Target, a DUF167 domain-containing protein from Sphingomonas (possibly just one domain of it): MNQSNNNGGLPFAADADGVTLAVRVTPRASRTEIVGVRDMTDGRLALAVRVASPPAEGKANAALIDFLADTLGIARSAINLRAGTSARLKLVRVSGDGPALAARLAALVGV

Starting antibody Fv: VH: QVQLVQSGAEVKKPGESLKISCKGSGYTFTSYYMGWVRQKPGKGLEWVGIINPSNSQARYSPSFQGLVTFSADKSSSTAYLQWSSLQASDTAIYYCARIVFENFTIAHAVWGQGTTVTVSS VL: QSVLTQPPSASGTPGQRVTISCSGGSSNNDIYSFNWYQQLPATAPKLLIYNNNKRPSGVSDRFSGSKSGTSASLAISGLQSVDEADYFCAADDFSETGTLFGGGTKLTVL

This is the structural model for those sequences.
Amino acid sequence: MNQSNNNGGLPFAADADGVTLAVRVTPRASRTEIVGVRDMTDGRLALAVRVASPPAEGKANAALIDFLADTLGIARSAINLRAGTSARLKLVRVSGDGPALAARLAALVGV
Amino acid sequence: QVQLVQSGAEVKKPGESLKISCKGSGYTFTSYYMGWVRQKPGKGLEWVGIINPSNSQARYSPSFQGLVTFSADKSSSTAYLQWSSLQASDTAIYYCARIVFENFTIAHAVWGQGTTVTVSS
Amino acid sequence: QSVLTQPPSASGTPGQRVTISCSGGSSNNDIYSFNWYQQLPATAPKLLIYNNNKRPSGVSDRFSGSKSGTSASLAISGLQSVDEADYFCAADDFSETGTLFGGGTKLTVL
Repeated sequence: MNQSNNNGGLPFAADADGVTLAVRVTPRASRTEIVGVRDMTDGRLALAVRVASPPAEGKANAALIDFLADTLGIARSAINLRAGTSARLKLVRVSGDGPALAARLAALVGV
Repeated sequence: QVQLVQSGAEVKKPGESLKISCKGSGYTFTSYYMGWVRQKPGKGLEWVGIINPSNSQARYSPSFQGLVTFSADKSSSTAYLQWSSLQASDTAIYYCARIVFENFTIAHAVWGQGTTVTVSS
Repeated sequence: QSVLTQPPSASGTPGQRVTISCSGGSSNNDIYSFNWYQQLPATAPKLLIYNNNKRPSGVSDRFSGSKSGTSASLAISGLQSVDEADYFCAADDFSETGTLFGGGTKLTVL
């Protein structure tokens, strides 16, 4: 269902200079992995990611950034948190070729 | 044109139940979340919560959890807000508002006219 | 968690520019985006600004919004008597408390 201009039903949106991505992080996982796309119970979508780290804010954030950098094949410095530093729900900015990054993310979530 | 029409004013006694309605028209009812907002006399706006009318999943503000219930009827394009036992402190105007998402943000884009609920003590 | 603080009142004379501030808490800045609502006397609120600085169709360009860190500002240029209303800021809540509303600012046009 299209949720009122919610990025066409995707947890990310691209422009020429990068992608903005909503992520819900679950720490203390056995391995770091993308679980899928989830509704955040308010109609917004997020990419659900489990991280193999303690729940401490700095460690979970670092694990997420490392995972995204490796998964997307980009430098860690291209990934910046825009919101949600101490929350499980985070808004992440990924700098780079926006359309190419969006295509990689779409493939990862099966679209 | 998008329009939200709410049921009329209610005067109730403490302990009574109440169900008020918000009928949407001019759009696909199940494609947009519906929010509920309270405004006590002379006070500001308080978020009550949000419901997805396509599957009736709801999220309540912590202040309202367990105190109210949202529901929706797809066939009549109507959302409902309901109390099982009103208290005098529930006296307020209750608004429904259609939710719009854009660029990872939520907005209460279209509002109903409000339903005044008076609970006499 | 986050609390949105607005001055309780503001005033101006016709033709002036007035601003209304909205301050979020300093802790962790889970506020990404601000909205503004106008409530004319005895009416329902109306969305005035969304996503910090965007205007819905039909909202005059005399209204503008901005964000700086955890704070937001609504500016009204060319003030008119019909602008006399309550103004509420609101924010998306990444910390799971839902939508936050400021306490409101009553604008008087003198």

The site spans the target's N-terminal tail, the loop around D42 and R44, and a strand bearing L89 and L91. At the start, VH R59 forms a salt bridge with D42 and VL D92 with R44, while VH F104, VL Y32 and VL F94 rest against L91. Antibody positions carry VH or VL and are numbered sequentially along each chain; unlabelled residues are the target's. All structures and binding effects are computed, not measured. Each round mutates the baseline, the best design so far.

Problem 1. Suppose someone swaps in VH Y33F and VH V100H. Is that a predicted upgrade for binding?

Solution. No, more of a wash, so the baseline stays. Without its hydroxyl, VH 33 in CDR-H1 gives up a hydrogen bond to D39, but its backbone finds S4. VH 100 in CDR-H3 only grazes the tail, before and after. The D39 bond seems replaceable.

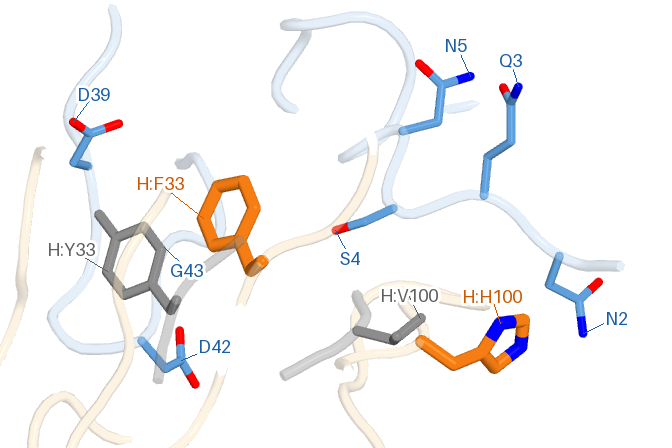
VH Y33F and V100H near N2, S4, N5, D39 and G43, with old side chains gray, new ones orange and target residues blue. These views use one predicted model apiece and draw its polar contacts as dashes; the text follows the consensus of the predictions, so the two can differ.

Problem 2. True or false: a variant with VH Y33S and VH Q57G is predicted to outperform the baseline.

Solution. True, and both mutations carry forward. The tyrosine bonded to D39 and lay against D42 and G43; the serine hydrogen-bonds to N5 and the D42 backbone. Nearby, VH S31 pairs backbones with N5 and VH Y32 engages N2. A small polar residue plausibly lets the tail settle against CDR-H1. VH G57 in CDR-H2 merely brushes T41, though its share cannot be separated.

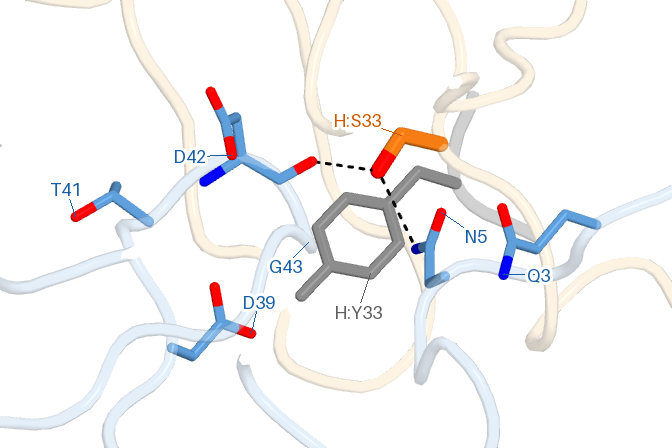
VH Y33S beside N5, D39, D42 and G43.

Problem 3. Is any binding benefit expected from VL N29D with VL D92E?

Solution. None. The pair is a predicted liability and is dropped. VL 29 in CDR-L1 has no steady contact in either form, but its neighbour VL D30 loses its hydrogen bonding to T85. In CDR-L3, the longer glutamate fails to keep the R44 salt bridge here. Either loss could matter.

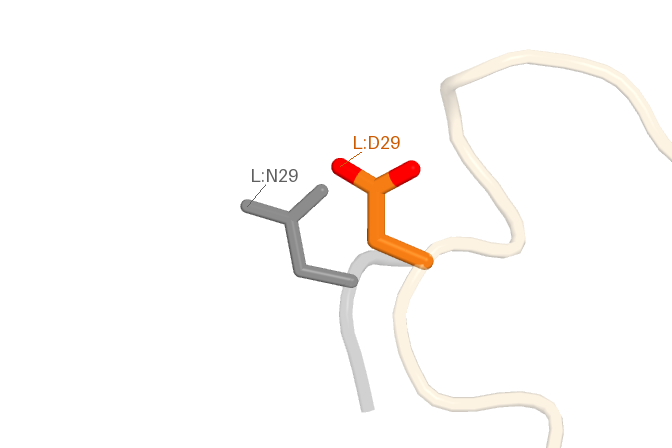
VL N29D, with no target residue close enough to draw.

Problem 4. In what direction, if any, do VH E102D, VH F104W, VL Y32G and VL D92E move predicted binding?

Solution. Upward, and all four enter the baseline. In CDR-H3, VH D102 settles against M1. VH W104 gives up the phenylalanine's contacts around P11 to A13, keeps L91 and lays its broad ring against R44. VL G32 sheds the tyrosine's contacts with R82 and L91, perhaps making room. Meanwhile VH F101 pairs backbones with Q3 and VH N103 bonds to D15, though VH Y32 lets go of N2 and Q3.

This time VL E92 holds the R44 salt bridge, despite sitting near the like-charged D42, so its effect appears to depend on its surroundings. No single mutation can claim the gain.

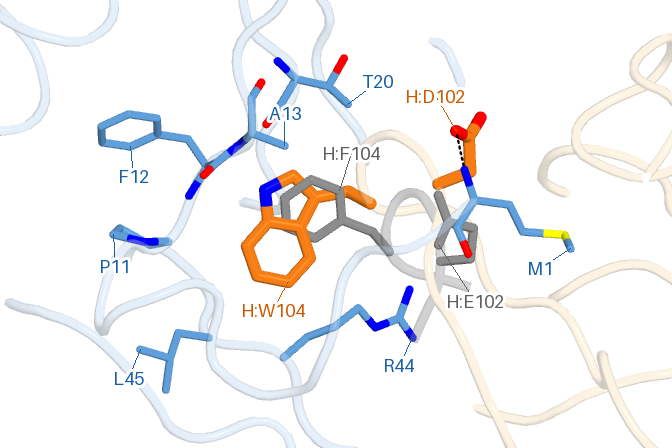
VH F104W and E102D among M1, P11, F12, A13 and R44.

Problem 5. Suppose VH R59Y, VL D30E, VL I31T and VL Y50W go in together. Does that upgrade predicted binding?

Solution. No, it is a large downgrade, and the baseline stands. The variant has no reliable docked structure, so only the old contacts offer clues. VH R59 in CDR-H2 bonded to the M40 backbone, VL D30 gripped G84 to S86, and framework residue VL Y50 rested on M1. VL I31 was peripheral. Several anchors change at once, leaving the cause open.

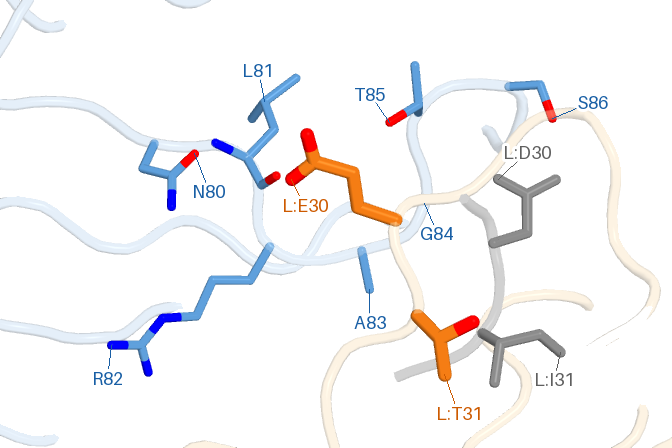
VL D30E and I31T near R82 to S86, with the variant laid onto the baseline pose.

Problem 6. True or false: VH S31L with VH W104T beats the baseline in predicted binding.

Solution. False. It underperforms badly, cannot be placed with confidence, and is discarded. Threonine is probably too small to cover R44 and L91 as tryptophan does. Leucine may also crowd the spot where VH S31 pairs with the N5 backbone.

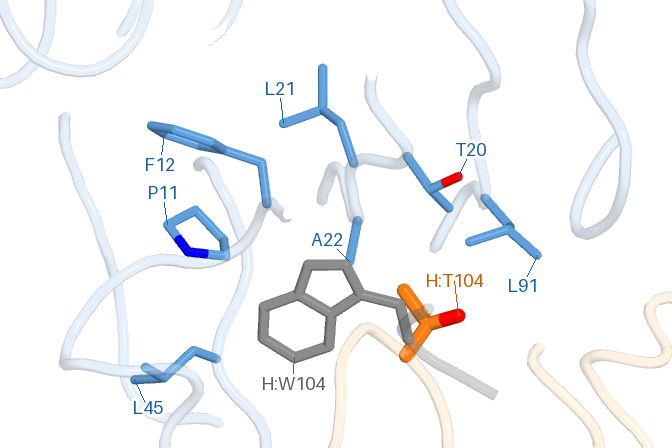
VH W104T near P11, F12, T20, A22 and L91.

Problem 7. Any predicted benefit from VH S31F, VH Y32R, VH I50S and VH N55D?

Solution. None. The set is a severe liability, with no trustworthy pose, and is not kept. It puts bulk and charge where CDR-H1 met S4 and N5, shrinks the isoleucine that lay against D42, and adds an acid near D39. Any of these might unsettle the fit.

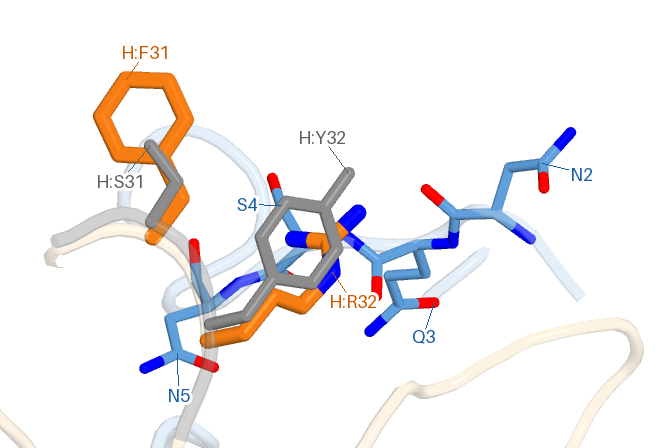
VH Y32R and S31F near N2 to N5, with the variant laid onto the baseline pose.

Problem 8. Which way, if any, does modelled binding go with VH S33Y and VL N29G?

Solution. Sharply downward, so the baseline holds. No dependable pose emerges. The starting design accommodated tyrosine at VH 33, but the ring may now compete for the space N5 occupies. Glycine could also loosen CDR-L1, where VL N29 now pairs backbones with G84.

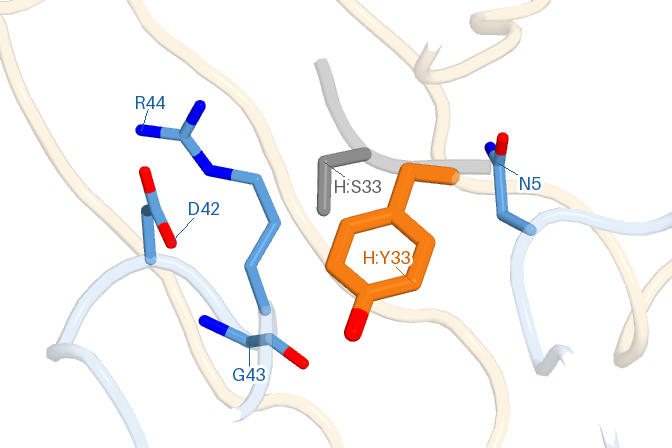
VH S33Y near N5, D42, G43 and R44.

Problem 9. Suppose someone introduces VH S31H, VL Y50W, VL E92F and VL S95F. Is an upgrade expected?

Solution. No, a steep downgrade is predicted, and the set is rejected. The binding geometry is uncertain. Phenylalanine at VL 92 cannot form the salt bridge with R44, and the other mutations add bulk near N5, M1 and A87. Lost charge pairing and crowding are both plausible causes.

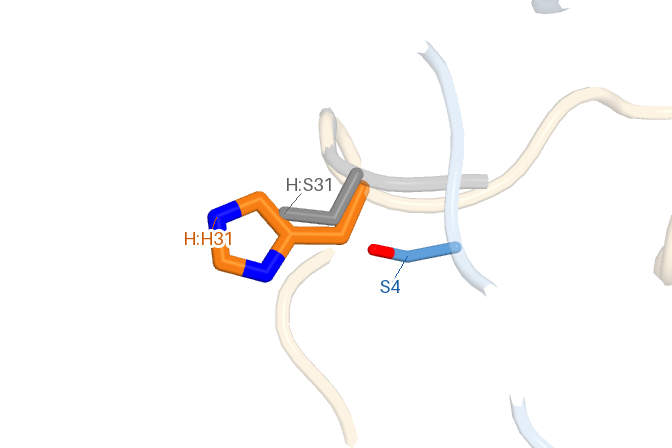
VH S31H near S4, with the variant laid onto the baseline pose.

Problem 10. True or false: VH Y32T, VH V100M, VL I31V and VL F94M together should outperform the baseline.

Solution. False. They are predicted to underperform and are left behind. VL M94 in CDR-L3 keeps the phenylalanine's contacts, including L89 and L91, and adds K90. VH M100 still meets M1, and VL V31 stays marginal. However, VH T32 no longer presses on S4, VH F101 releases Q3, and VH N103 loses D15. Extra packing near the leucines apparently does not repay those losses.

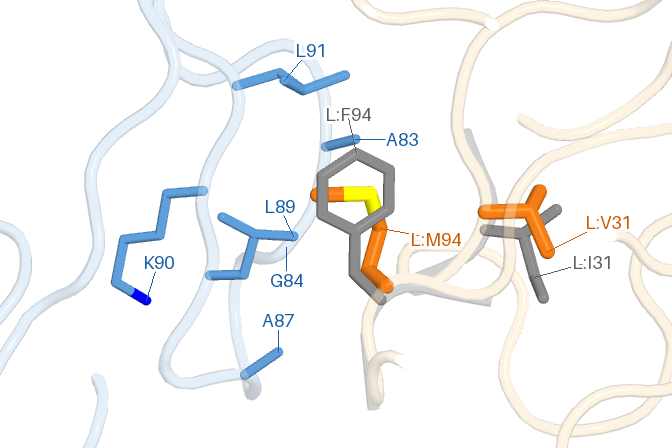
VL F94M and I31V near A83, G84, L89, K90 and L91.

Problem 11. Does predicted binding benefit from VH S33K, VH F101Y, VL D30Q and VL Y50L?

Solution. No, it suffers heavily, and the baseline is unchanged. The pose shifts. VH K33 gains a salt bridge with D39 but gives up the serine's bonds to N5 and D42, while VH S31 and VH N52 also lose their bonds to N5. VH Y101 pairs with S4 instead of Q3, VL L50 touches M1 and Q3, and VL Q30 retains only S86. A new salt bridge seems a poor trade for the hydrogen-bond network.

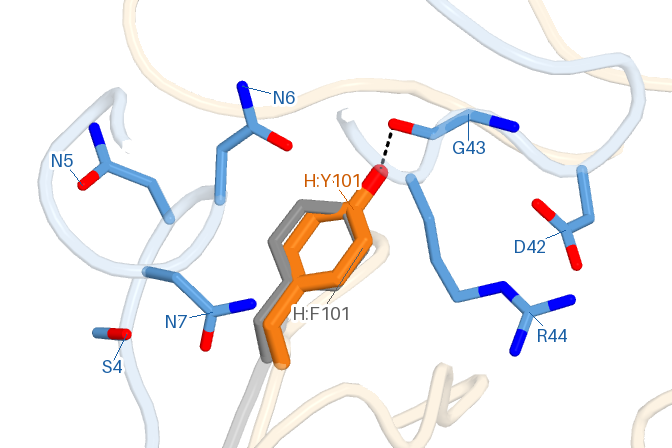
VH F101Y near S4, N5, N6, G43 and R44, with the old binder laid onto the new pose.

Problem 12. In what direction, if any, do VH Y32K and VL D30E push predicted binding?

Solution. Far downward; neither is kept. The longer VL E30 holds S86 but slips off G84 and T85. VH K32 still lies against S4, yet the flanking VH S31 and VH S33 lose hydrogen bonds to N5. Both mutations look mild in their own contacts, which suggests that exact loop geometry matters.

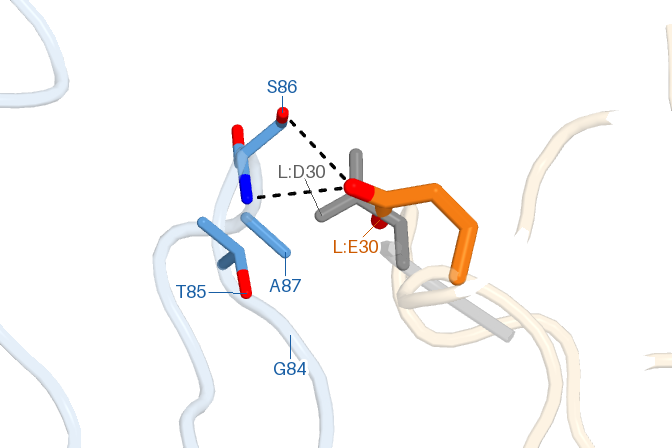
VL D30E beside G84, T85, S86 and A87.

Problem 13. Suppose VH S33P and VL I31T are swapped in. Is that an upgrade in modelled binding?

Solution. No, a major downgrade, and the baseline remains. Proline has neither a hydroxyl nor a backbone NH, and it only skims N5 and D42. VH S31 and VH N52 lose their bonds to N5, and VH F101 its backbone pairing with Q3. VL 31 goes from faint contact to nothing steady, so the proline is the likelier cause.

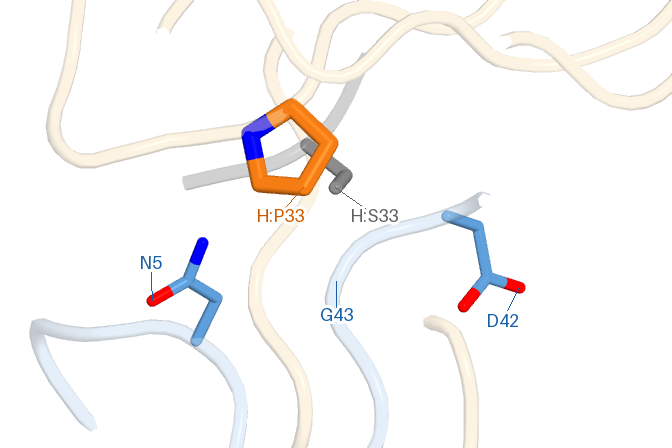
VH S33P near N5, D42 and G43.

Problem 14. True or false: VH R59Q, VL N29A, VL D30H and VL F94W give better predicted binding than the baseline.

Solution. False. The variant falls far short, has no credible pose, and is set aside. Glutamine may not reach the M40 backbone as arginine did. The CDR-L1 mutations alter the residues holding G84 to S86, and tryptophan may overfill the space beside L89 and L91. Their individual effects are unknown.

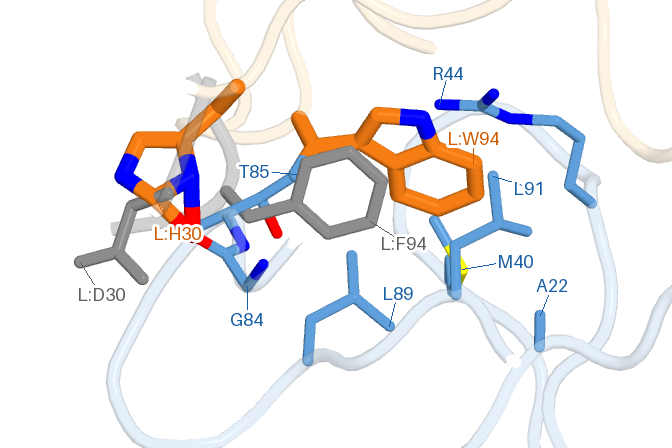
VL F94W and D30H near R44, G84, T85, L89 and L91.

The best design is the one from round 4, carrying VH Y33S, Q57G, E102D and F104W with VL Y32G and D92E. Its predicted binding is far better than the starting design's, and its modelled interface is moderately confident.

Final sequence: VH: QVQLVQSGAEVKKPGESLKISCKGSGYTFTSYSMGWVRQKPGKGLEWVGIINPSNSGARYSPSFQGLVTFSADKSSSTAYLQWSSLQASDTAIYYCARIVFDNWTIAHAVWGQGTTVTVSS VL: QSVLTQPPSASGTPGQRVTISCSGGSSNNDIGSFNWYQQLPATAPKLLIYNNNKRPSGVSDRFSGSKSGTSASLAISGLQSVDEADYFCAAEDFSETGTLFGGGTKLTVL

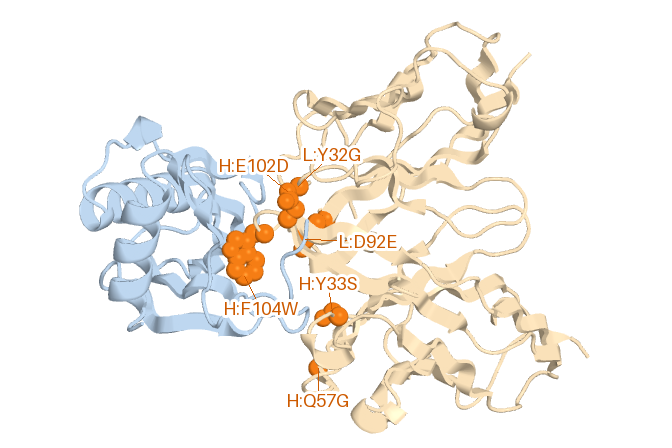
The whole final complex, with the target pale blue, the binder pale orange and side chains that differ from the start as orange spheres.

What does this target want? Since mutations always came in groups, the preferences are inferred. The predictions favor holding the N-terminal tail with small polar residues: serines at VH 31 and VH 33, with VH N52, bond to N5. VH Y32 lies against S4, VH F101 pairs with Q3, and VL Y50 helps cradle M1. Around R44 they favor a large aromatic at VH 104 and an acid at VL 92, with VH R59 reaching the M40 backbone and VH N103 bonding to D15. They also favor a short acid at VL 30 for the G84 to S86 loop and phenylalanine at VL 94 for L89 and L91.

The predictions argue against bulk at VH 31, large residues or proline at VH 33 once N5 is engaged, positive charge at VH 32, a small residue at VH 104, and longer side chains at VL 30. Above all, avoid buying a new contact at the cost of the hydrogen bonds around N5.